The target is a DUF4426 domain-containing protein from Pseudomonadales: MRHLLLFCLLLLSFTALAERKVNLAGLEVHYNVFNASYLQKNIAEAAGIMHSSQQAVVNITVLKGGTPTAVTIKGELRDLLGKKTALAFRENHYQGGVYYLAQFPIFQREILRFFIELQETGGAVQRFDFTQEIFPGV

The starting binder was an antibody Fv with heavy (HC) and light (LC) variable domains: VH: QVQLVQSGAEVKKPGASVKVSCKASGYTSPYIWYNWMRQAPGQGLEWMGWIYVYGSVTKYADKFQGRVTFTLDTSISTAYMELSRLRSDDTAVYYCAREAEKGTSLAYWGQGTLVTVSS VL: DVVMTQSPLSLPVTLGQPASISCRSSQSPDGLLADMGFHWYLQKPGQSPQLLIYKVSDRASGVPDRFSGSGSGTDFTLKISRVEAEDVGVYYCMQVLDASYTFGQGTKLEIK

Co-folded model of the target and the binder:
Amino acid sequence: MRHLLLFCLLLLSFTALAERKVNLAGLEVHYNVFNASYLQKNIAEAAGIMHSSQQAVVNITVLKGGTPTAVTIKGELRDLLGKKTALAFRENHYQGGVYYLAQFPIFQREILRFFIELQETGGAVQRFDFTQEIFPGV
Amino acid sequence: QVQLVQSGAEVKKPGASVKVSCKASGYTSPYIWYNWMRQAPGQGLEWMGWIYVYGSVTKYADKFQGRVTFTLDTSISTAYMELSRLRSDDTAVYYCAREAEKGTSLAYWGQGTLVTVSS
Amino acid sequence: DVVMTQSPLSLPVTLGQPASISCRSSQSPDGLLADMGFHWYLQKPGQSPQLLIYKVSDRASGVPDRFSGSGSGTDFTLKISRVEAEDVGVYYCMQVLDASYTFGQGTKLEIK
């Protein structure tokens, strides 16, 4: 409860950067990308994230009727010129919820396009993409 | 509702330059690409390139490399395409289009700007 | 460079009948872009192009369900189950590869 609520509050505290969600066939998909050093070290370790200013994290949470919902998920990111990097998502659980994290290195300011595919059990494949400017930490 | 309004038609002589403007309203995202296309009379669509907002990063189609320049004035939400050393085969309707935040699809199109190049 | 080849280039159709347009790419993007970087546009007479189908099969807002898209790899198809008068225009496929955008030649749909 506390870590899921804290994680959801982290998503809400970034609302100054614009709302980051998409609706896909009755699924409300929240996405956020941040430098891993923005997490407290113990929170990063509990989530299986390397705490580093040269690591970034993409977080995906899928809601159905307001309830976190498990999906199969895969993704890749591309720079503006099309260079591909695969995203290895892991499924994380916190009391009553499920969310997905993928970690990737970030060594300089980059503009990255993220391509995401997800599917709930018994549902159709859903796909979306988004763009994010990412910085290494200080 | 995102809208793109382009500058009016232009008549140019060979060797001149043209600068077409594309003013956007109704933004919902800071992550914006402006794509430029053209369509010669009776012909299909041809992609010319794009410019990304805030980074002044551009990609030009090879055919136009060295003749086309994309710029932005973010203070008035306006993108520009300048094509130099005009030839008669540059006569076309020029379009700007913006990608939706969630795709490589060109979701929003300007009304087009006719550029006529004749001696 | 990528070449997108549409067939047919001219498509006269009787009102109420089905129509099918194919698009073949000379290259396929790898990974998720192969499925997410292919789109269809309609340019009605005297109008700017408009997004019709994106990501192979997703209908843009306001597009009737008589339009459907399918395909994978290098071969893609747009189908209209029952052509109406408002469907007249030129249909373009487009593919994104290496951050470059390529249109097909267009298919002109007319009512005969």

The site lay mostly on the target's strands, where Phe115 sat among charged residues such as Arg78, Arg113 and Asp129, and extended to Leu80 and Leu81 in a loop. CDR-L1 covered the Phe115 area, CDR-H3 reached Arg113 and Asp129, and the other HC loops met Leu80, Ile111 and Thr131. Binder residues are marked HC or LC, unmarked ones are the target's, and numbering is sequential along each chain. All structures and binding effects here were computed from models, not measured.

The first mutant combined HC Thr104Asp with LC Leu32Tyr, and predicted binding was greatly reduced. Both original residues had rested against Phe115, with the leucine also lying along Lys74 to Glu76. The mutant could not be placed reliably on the target, and the effects of the new charge and the larger ring could not be separated.

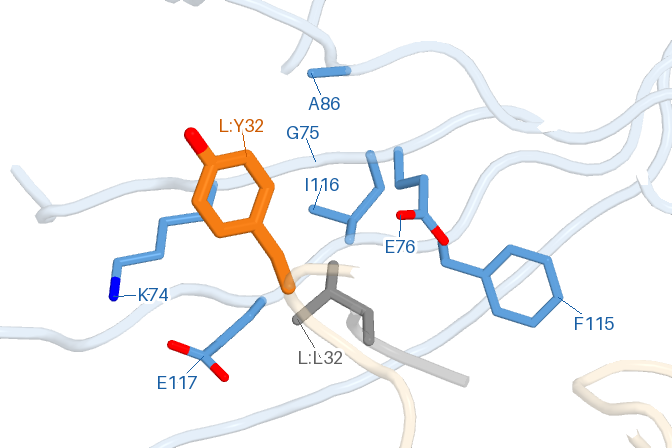
LC Leu32Tyr near Glu76 and Phe115, with the old side chain gray, the new one orange and target residues blue. Each close-up shows one of several predicted models, with close polar atoms joined by dashes; only those that persist from model to model count as bonds in the text.

LC Asp30Trp made the modelled interaction much weaker. The aspartate had formed salt bridges with Arg78 and Lys84, plus a backbone hydrogen bond to Arg78. No dependable complex emerged with tryptophan, which presumably could not replace a negative charge between basic side chains.

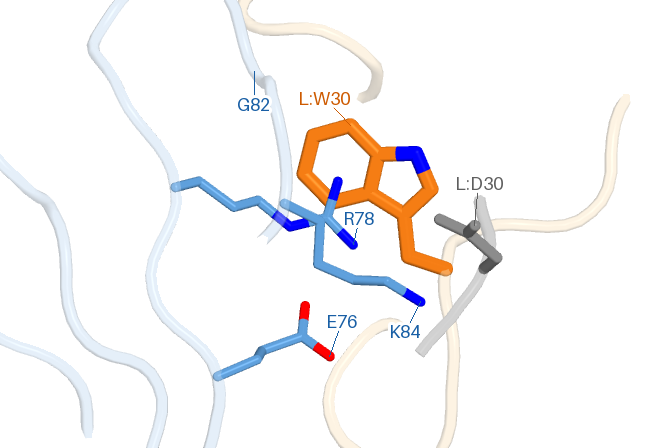
LC Asp30Trp, overlaid on the earlier pose beside Arg78 and Lys84.

With HC Glu99Thr, LC Leu33Arg and LC Asp98Ile together, predicted affinity was far lower. HC Glu99 had paired with Arg113, LC Leu33 had leaned on Arg78 and Phe115, and LC Asp98 had only grazed Leu81. Losing a salt bridge or bringing a positive charge near Arg78 could each have hurt, but the mutant's placement was too uncertain to tell.

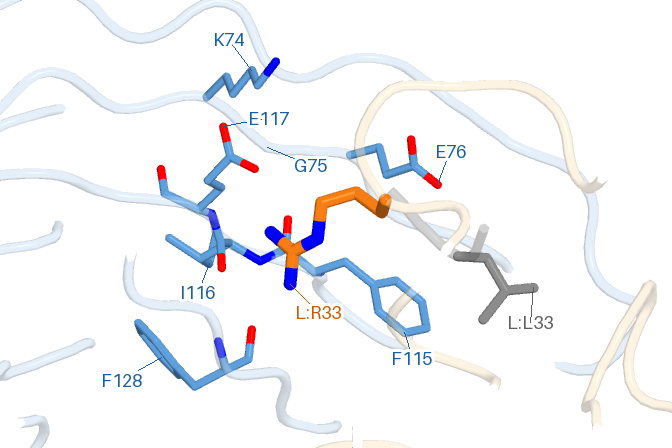
LC Leu33Arg, superimposed on the earlier pose near Glu76, Phe115 and Glu117.

LC Leu32Asn alone had a large negative predicted effect. Leucine had spanned the Lys74 to Glu76 and Phe115 to Glu117 stretches. Asparagine is similar in size, so its polar amide was probably a poor substitute on this surface, although there was no trustworthy structure to inspect.

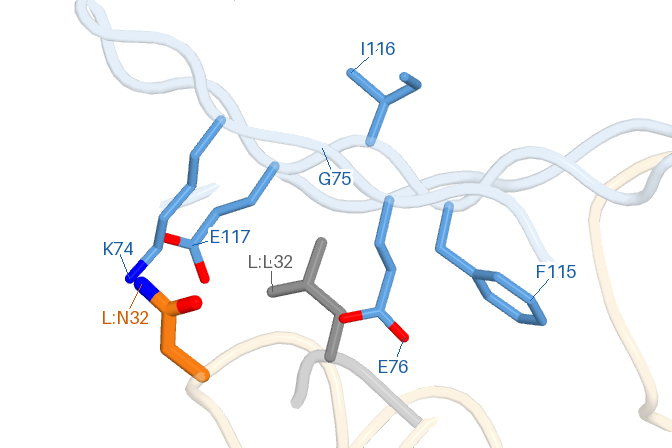
LC Leu32Asn, laid over the earlier pose with Gly75, Glu76 and Phe115.

The LC Asp30Tyr mutant was expected to be a much weaker binder. As with tryptophan, a bulky neutral ring replaced the partner of Arg78 and Lys84, and no convincing pose resulted. Lost charge, added size or both may have been responsible.

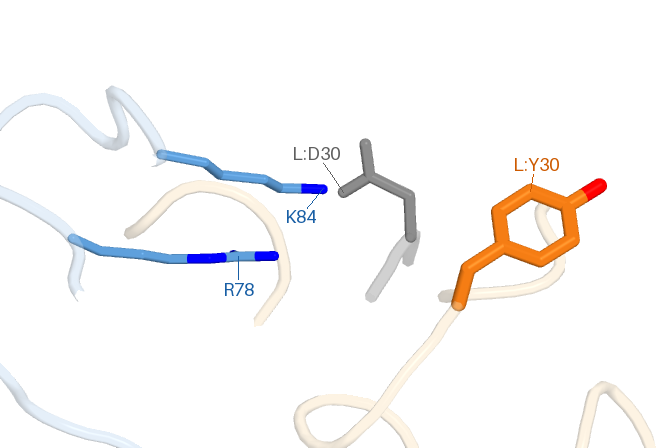
LC Asp30Tyr beside Arg78 and Lys84.

HC Tyr31Lys sharply reduced predicted binding. The tyrosine had lain against Thr131 and Gln132, and the mutant's binding mode was unresolved. A flexible, charged lysine plausibly covered that strand less well than a flat ring.

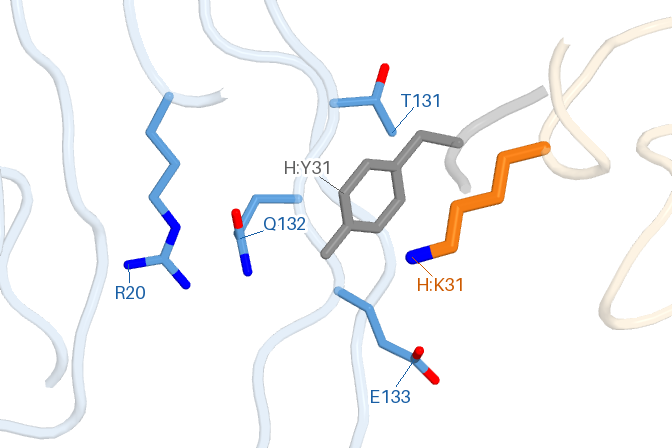
HC Tyr31Lys with Arg20, Thr131, Gln132 and Glu133.

Pairing LC Asp30Asn with LC Met36Glu left the modelled interaction far weaker. Asparagine removed the charge facing Arg78 and Lys84, while glutamate put an acid where methionine had contacted Phe115, Arg127, Phe128 and Asp129. Either could explain the lack of a credible complex. The starting Fv remained the best design so far.

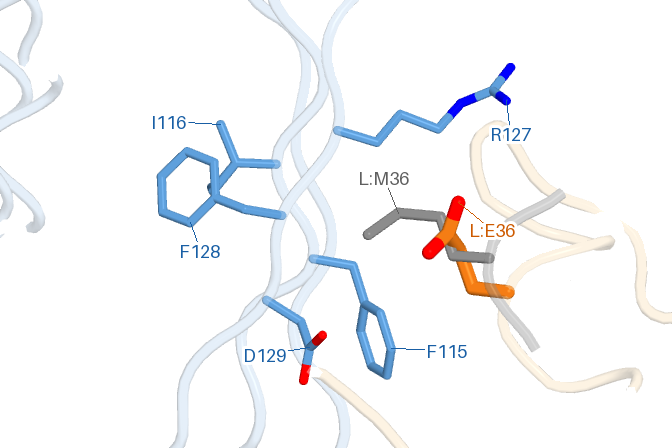
LC Met36Glu near Phe115, Arg127, Phe128 and Asp129.

Pairing HC Tyr54Leu with HC Lys102His made the modelled interaction far stronger. HC Tyr54 had lacked a consistent partner, whereas leucine reached Glu133. HC Lys102 had merely brushed Val22 and Asp129. Histidine settled against Val22, Phe128 and the target's Tyr31, hydrogen bonding to that tyrosine and, backbone to backbone, to Asp129. A compact polar ring seemed to suit this partly aromatic patch, though neither edit was tested alone. HC Tyr31 shifted from Thr131 and Gln132 to Arg20. Both edits were carried forward.

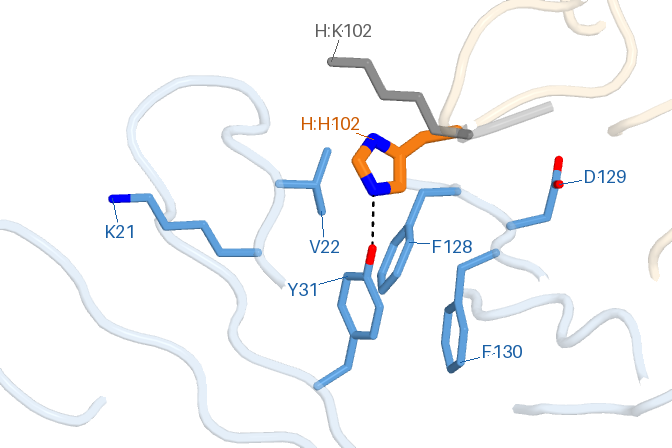
HC Lys102His among the target's Val22, Tyr31, Phe128 and Asp129.

Predicted affinity was higher with HC Thr104Tyr, which was kept. Like threonine, tyrosine contacted Arg113 and Phe115, perhaps offering them a broader surface, although this position lost a backbone hydrogen bond to Asp129. Shifts elsewhere may also have mattered: HC Glu101 reached Phe130 and HC Tyr31 hydrogen bonded to the Glu133 backbone, while HC Trp33 lost its hydrogen bond to Thr131.

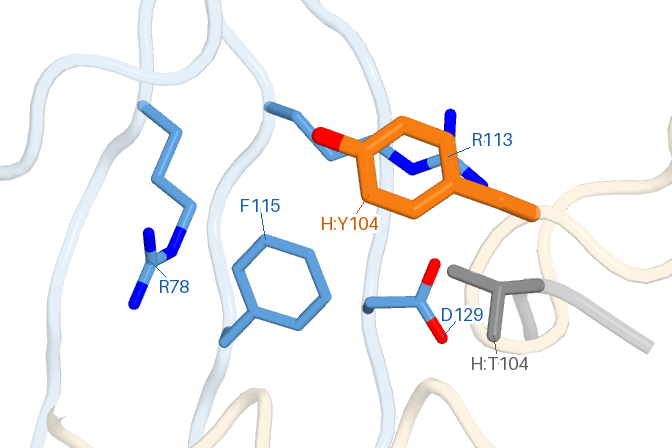
HC Thr104Tyr with Arg113, Phe115 and Asp129.

The predicted effect of HC His102Asn was strongly negative. In the best design so far, the histidine only skimmed Arg113 and Asp129, and asparagine still skimmed Asp129, so local contacts explained little. HC Tyr31 and HC Glu101 lost hydrogen bonds to the target backbone, suggesting an effect on how the loops sat.

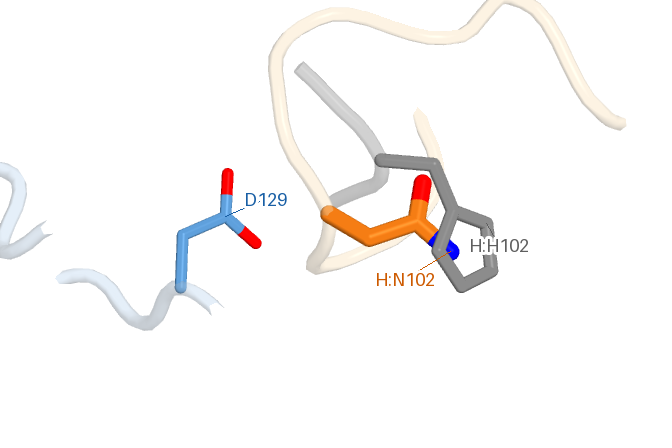
HC His102Asn beside Asp129.

LC Leu32Gly with LC Leu33Asp lowered predicted affinity by a wide margin. The leucines had jointly covered Phe115 and parts of the strand carrying Glu76 and Arg78. No reliable arrangement was found without them, probably because so much nonpolar surface had gone, though each edit's share was unknown.

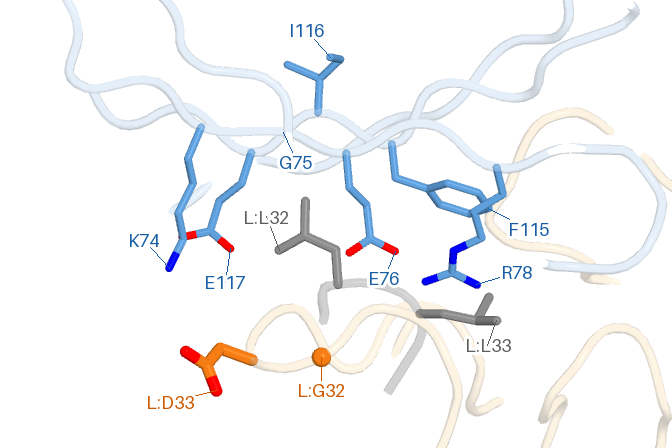
LC Leu32Gly and LC Leu33Asp near Glu76, Arg78 and Phe115.

HC Tyr104Val was expected to give a much weaker binder. Tyrosine had engaged Arg113 and Phe115, but valine held no lasting contact, and HC Glu101 let go of Phe130 and Thr131. HC His102 regained Val22 and the target's Tyr31 without making up the loss. Valine may have fallen short because it has neither tyrosine's reach nor threonine's hydroxyl.

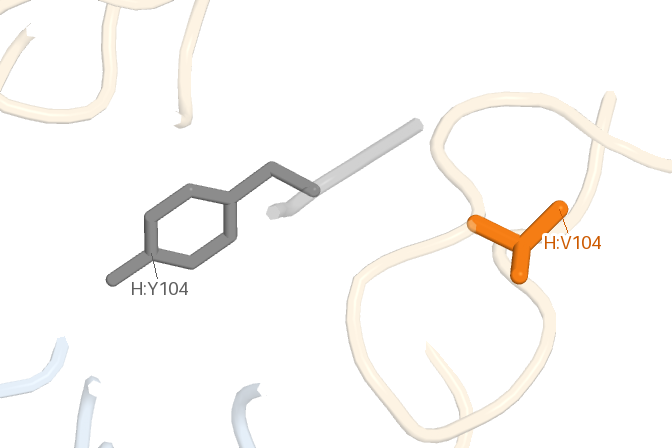
HC Tyr104Val, with the old binder overlaid on the new pose and no target residue close enough to draw.

HC Gly103Ser improved predicted binding and joined the best design so far. Glycine's backbone hydrogen bond to Asp129 gave way to a glancing contact, which did not explain the gain. The benefit may have been indirect, since HC Trp33 recovered its contact with Arg113 and its hydrogen bond to Thr131.

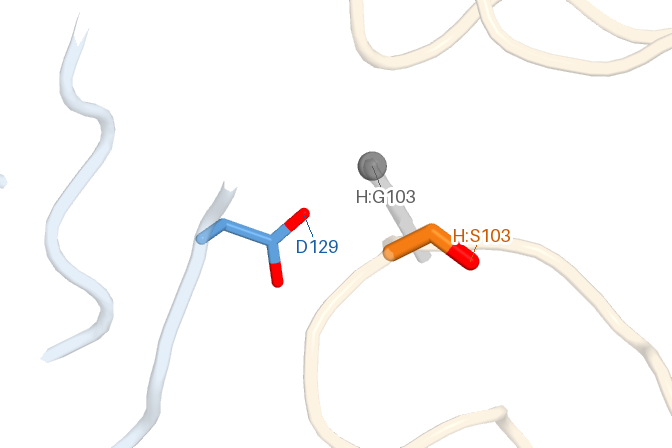
HC Gly103Ser near Asp129, with the old binder superimposed on the new pose.

HC Tyr52Leu, HC Tyr104Thr and LC Leu32Ile together had a positive predicted effect, and all were retained. HC Leu52 kept Ile111 but gave up Thr131, while HC Tyr31 gained Thr131 and Gln132. HC Thr104 held Phe115 but lost Arg113 and a backbone hydrogen bond to Asp129. LC Ile32 preserved leucine's contacts and added Ile116. Because the edits came together, this did not show that threonine was preferable to tyrosine at HC 104.

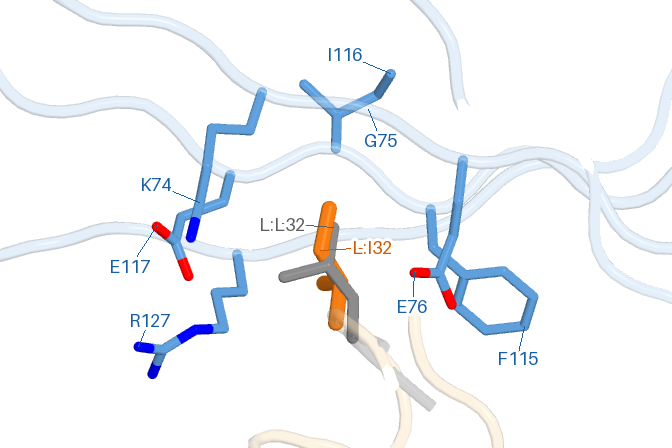
LC Leu32Ile with Lys74, Glu76, Phe115 and Ile116.

After LC Ile32Thr, predicted binding was essentially unchanged, so isoleucine stayed. Threonine traded broad packing for a hydrogen bond to Lys74, and LC Asp30 lost its bonds to Arg78. Neighbouring LC Leu33 picked up Gly75 and Glu76, which may have compensated.

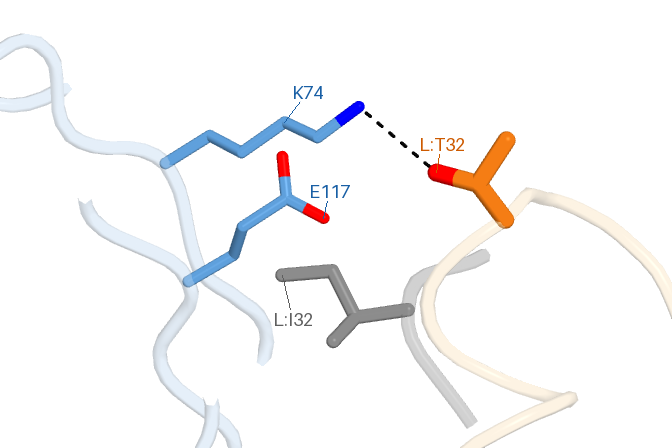
LC Ile32Thr near Lys74 and Glu117, with the old binder laid over the new pose.

LC Ala99Gly left predicted affinity about level and was not adopted. Alanine had rested on Leu81, while glycine made only faint contact with Leu80, Leu81 and Gly82. The methyl group apparently contributed little.

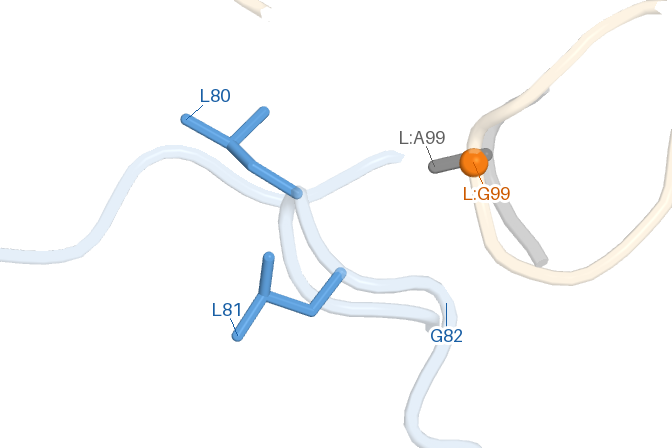
LC Ala99Gly beside Leu80, Leu81 and Gly82.

The modelled interaction got weaker with HC Trp33Ala. The indole had bridged Leu80, Arg113 and Thr131, with a hydrogen bond to Thr131, and alanine maintained none of this. New contacts made by LC Leu33 apparently did not offset the loss, and tryptophan stayed.

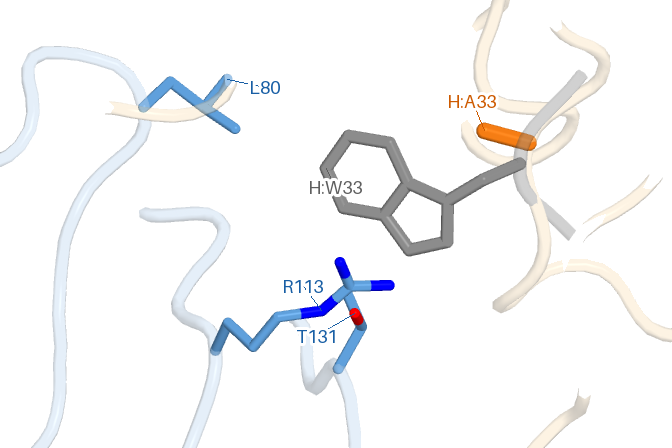
HC Trp33Ala with Leu80, Arg113 and Thr131.

The best design overall carried HC Tyr52Leu, HC Tyr54Leu, HC Lys102His, HC Gly103Ser and LC Leu32Ile, with HC 104 back at threonine. Its interface was modelled with confidence, and its predicted binding was greatly improved over the start.

Its sequence was: VH: QVQLVQSGAEVKKPGASVKVSCKASGYTSPYIWYNWMRQAPGQGLEWMGWILVLGSVTKYADKFQGRVTFTLDTSISTAYMELSRLRSDDTAVYYCAREAEHSTSLAYWGQGTLVTVSS VL: DVVMTQSPLSLPVTLGQPASISCRSSQSPDGILADMGFHWYLQKPGQSPQLLIYKVSDRASGVPDRFSGSGSGTDFTLKISRVEAEDVGVYYCMQVLDASYTFGQGTKLEIK

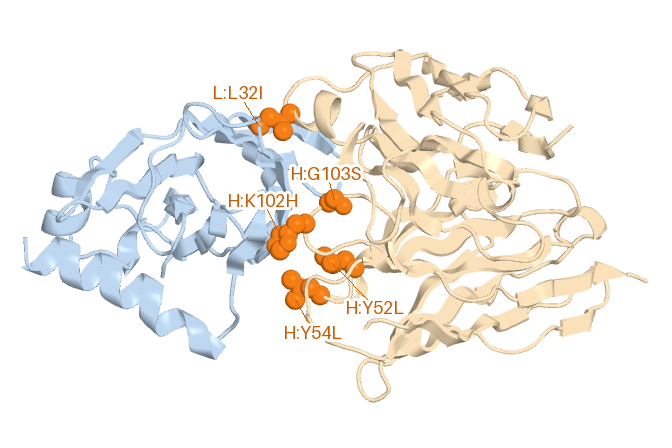
The whole final complex, with the target pale blue, the binder pale orange and side chains that differ from the start as orange spheres.

For this target, the predictions favored a CDR-L1 with aspartate at LC 30, facing Arg78 and Lys84, and aliphatic side chains at LC 32, 33 and 36 around Phe115. LC 32 accommodated leucine, isoleucine or threonine, while LC 33 and 36 were only edited in combinations. LC 99 tolerated glycine.

On the HC side, they favored aromatics at HC 31 and 33 along the Thr131 strand, histidine at HC 102 near Val22, Phe128 and the target's Tyr31, serine at HC 103, and tyrosine or threonine at HC 104 against Phe115. Leucines at HC 52 and 54 near Ile111, and HC Glu99 opposite Arg113, had support only from combined edits. HC Trp50 and HC Val57 covered Leu80 but were never varied.

The predictions argued against large rings at LC 30, asparagine at LC 32 or HC 102, lysine at HC 31, alanine at HC 33 and valine at HC 104. New charges around Phe115 also looked risky, since every combination that introduced one had much lower predicted affinity.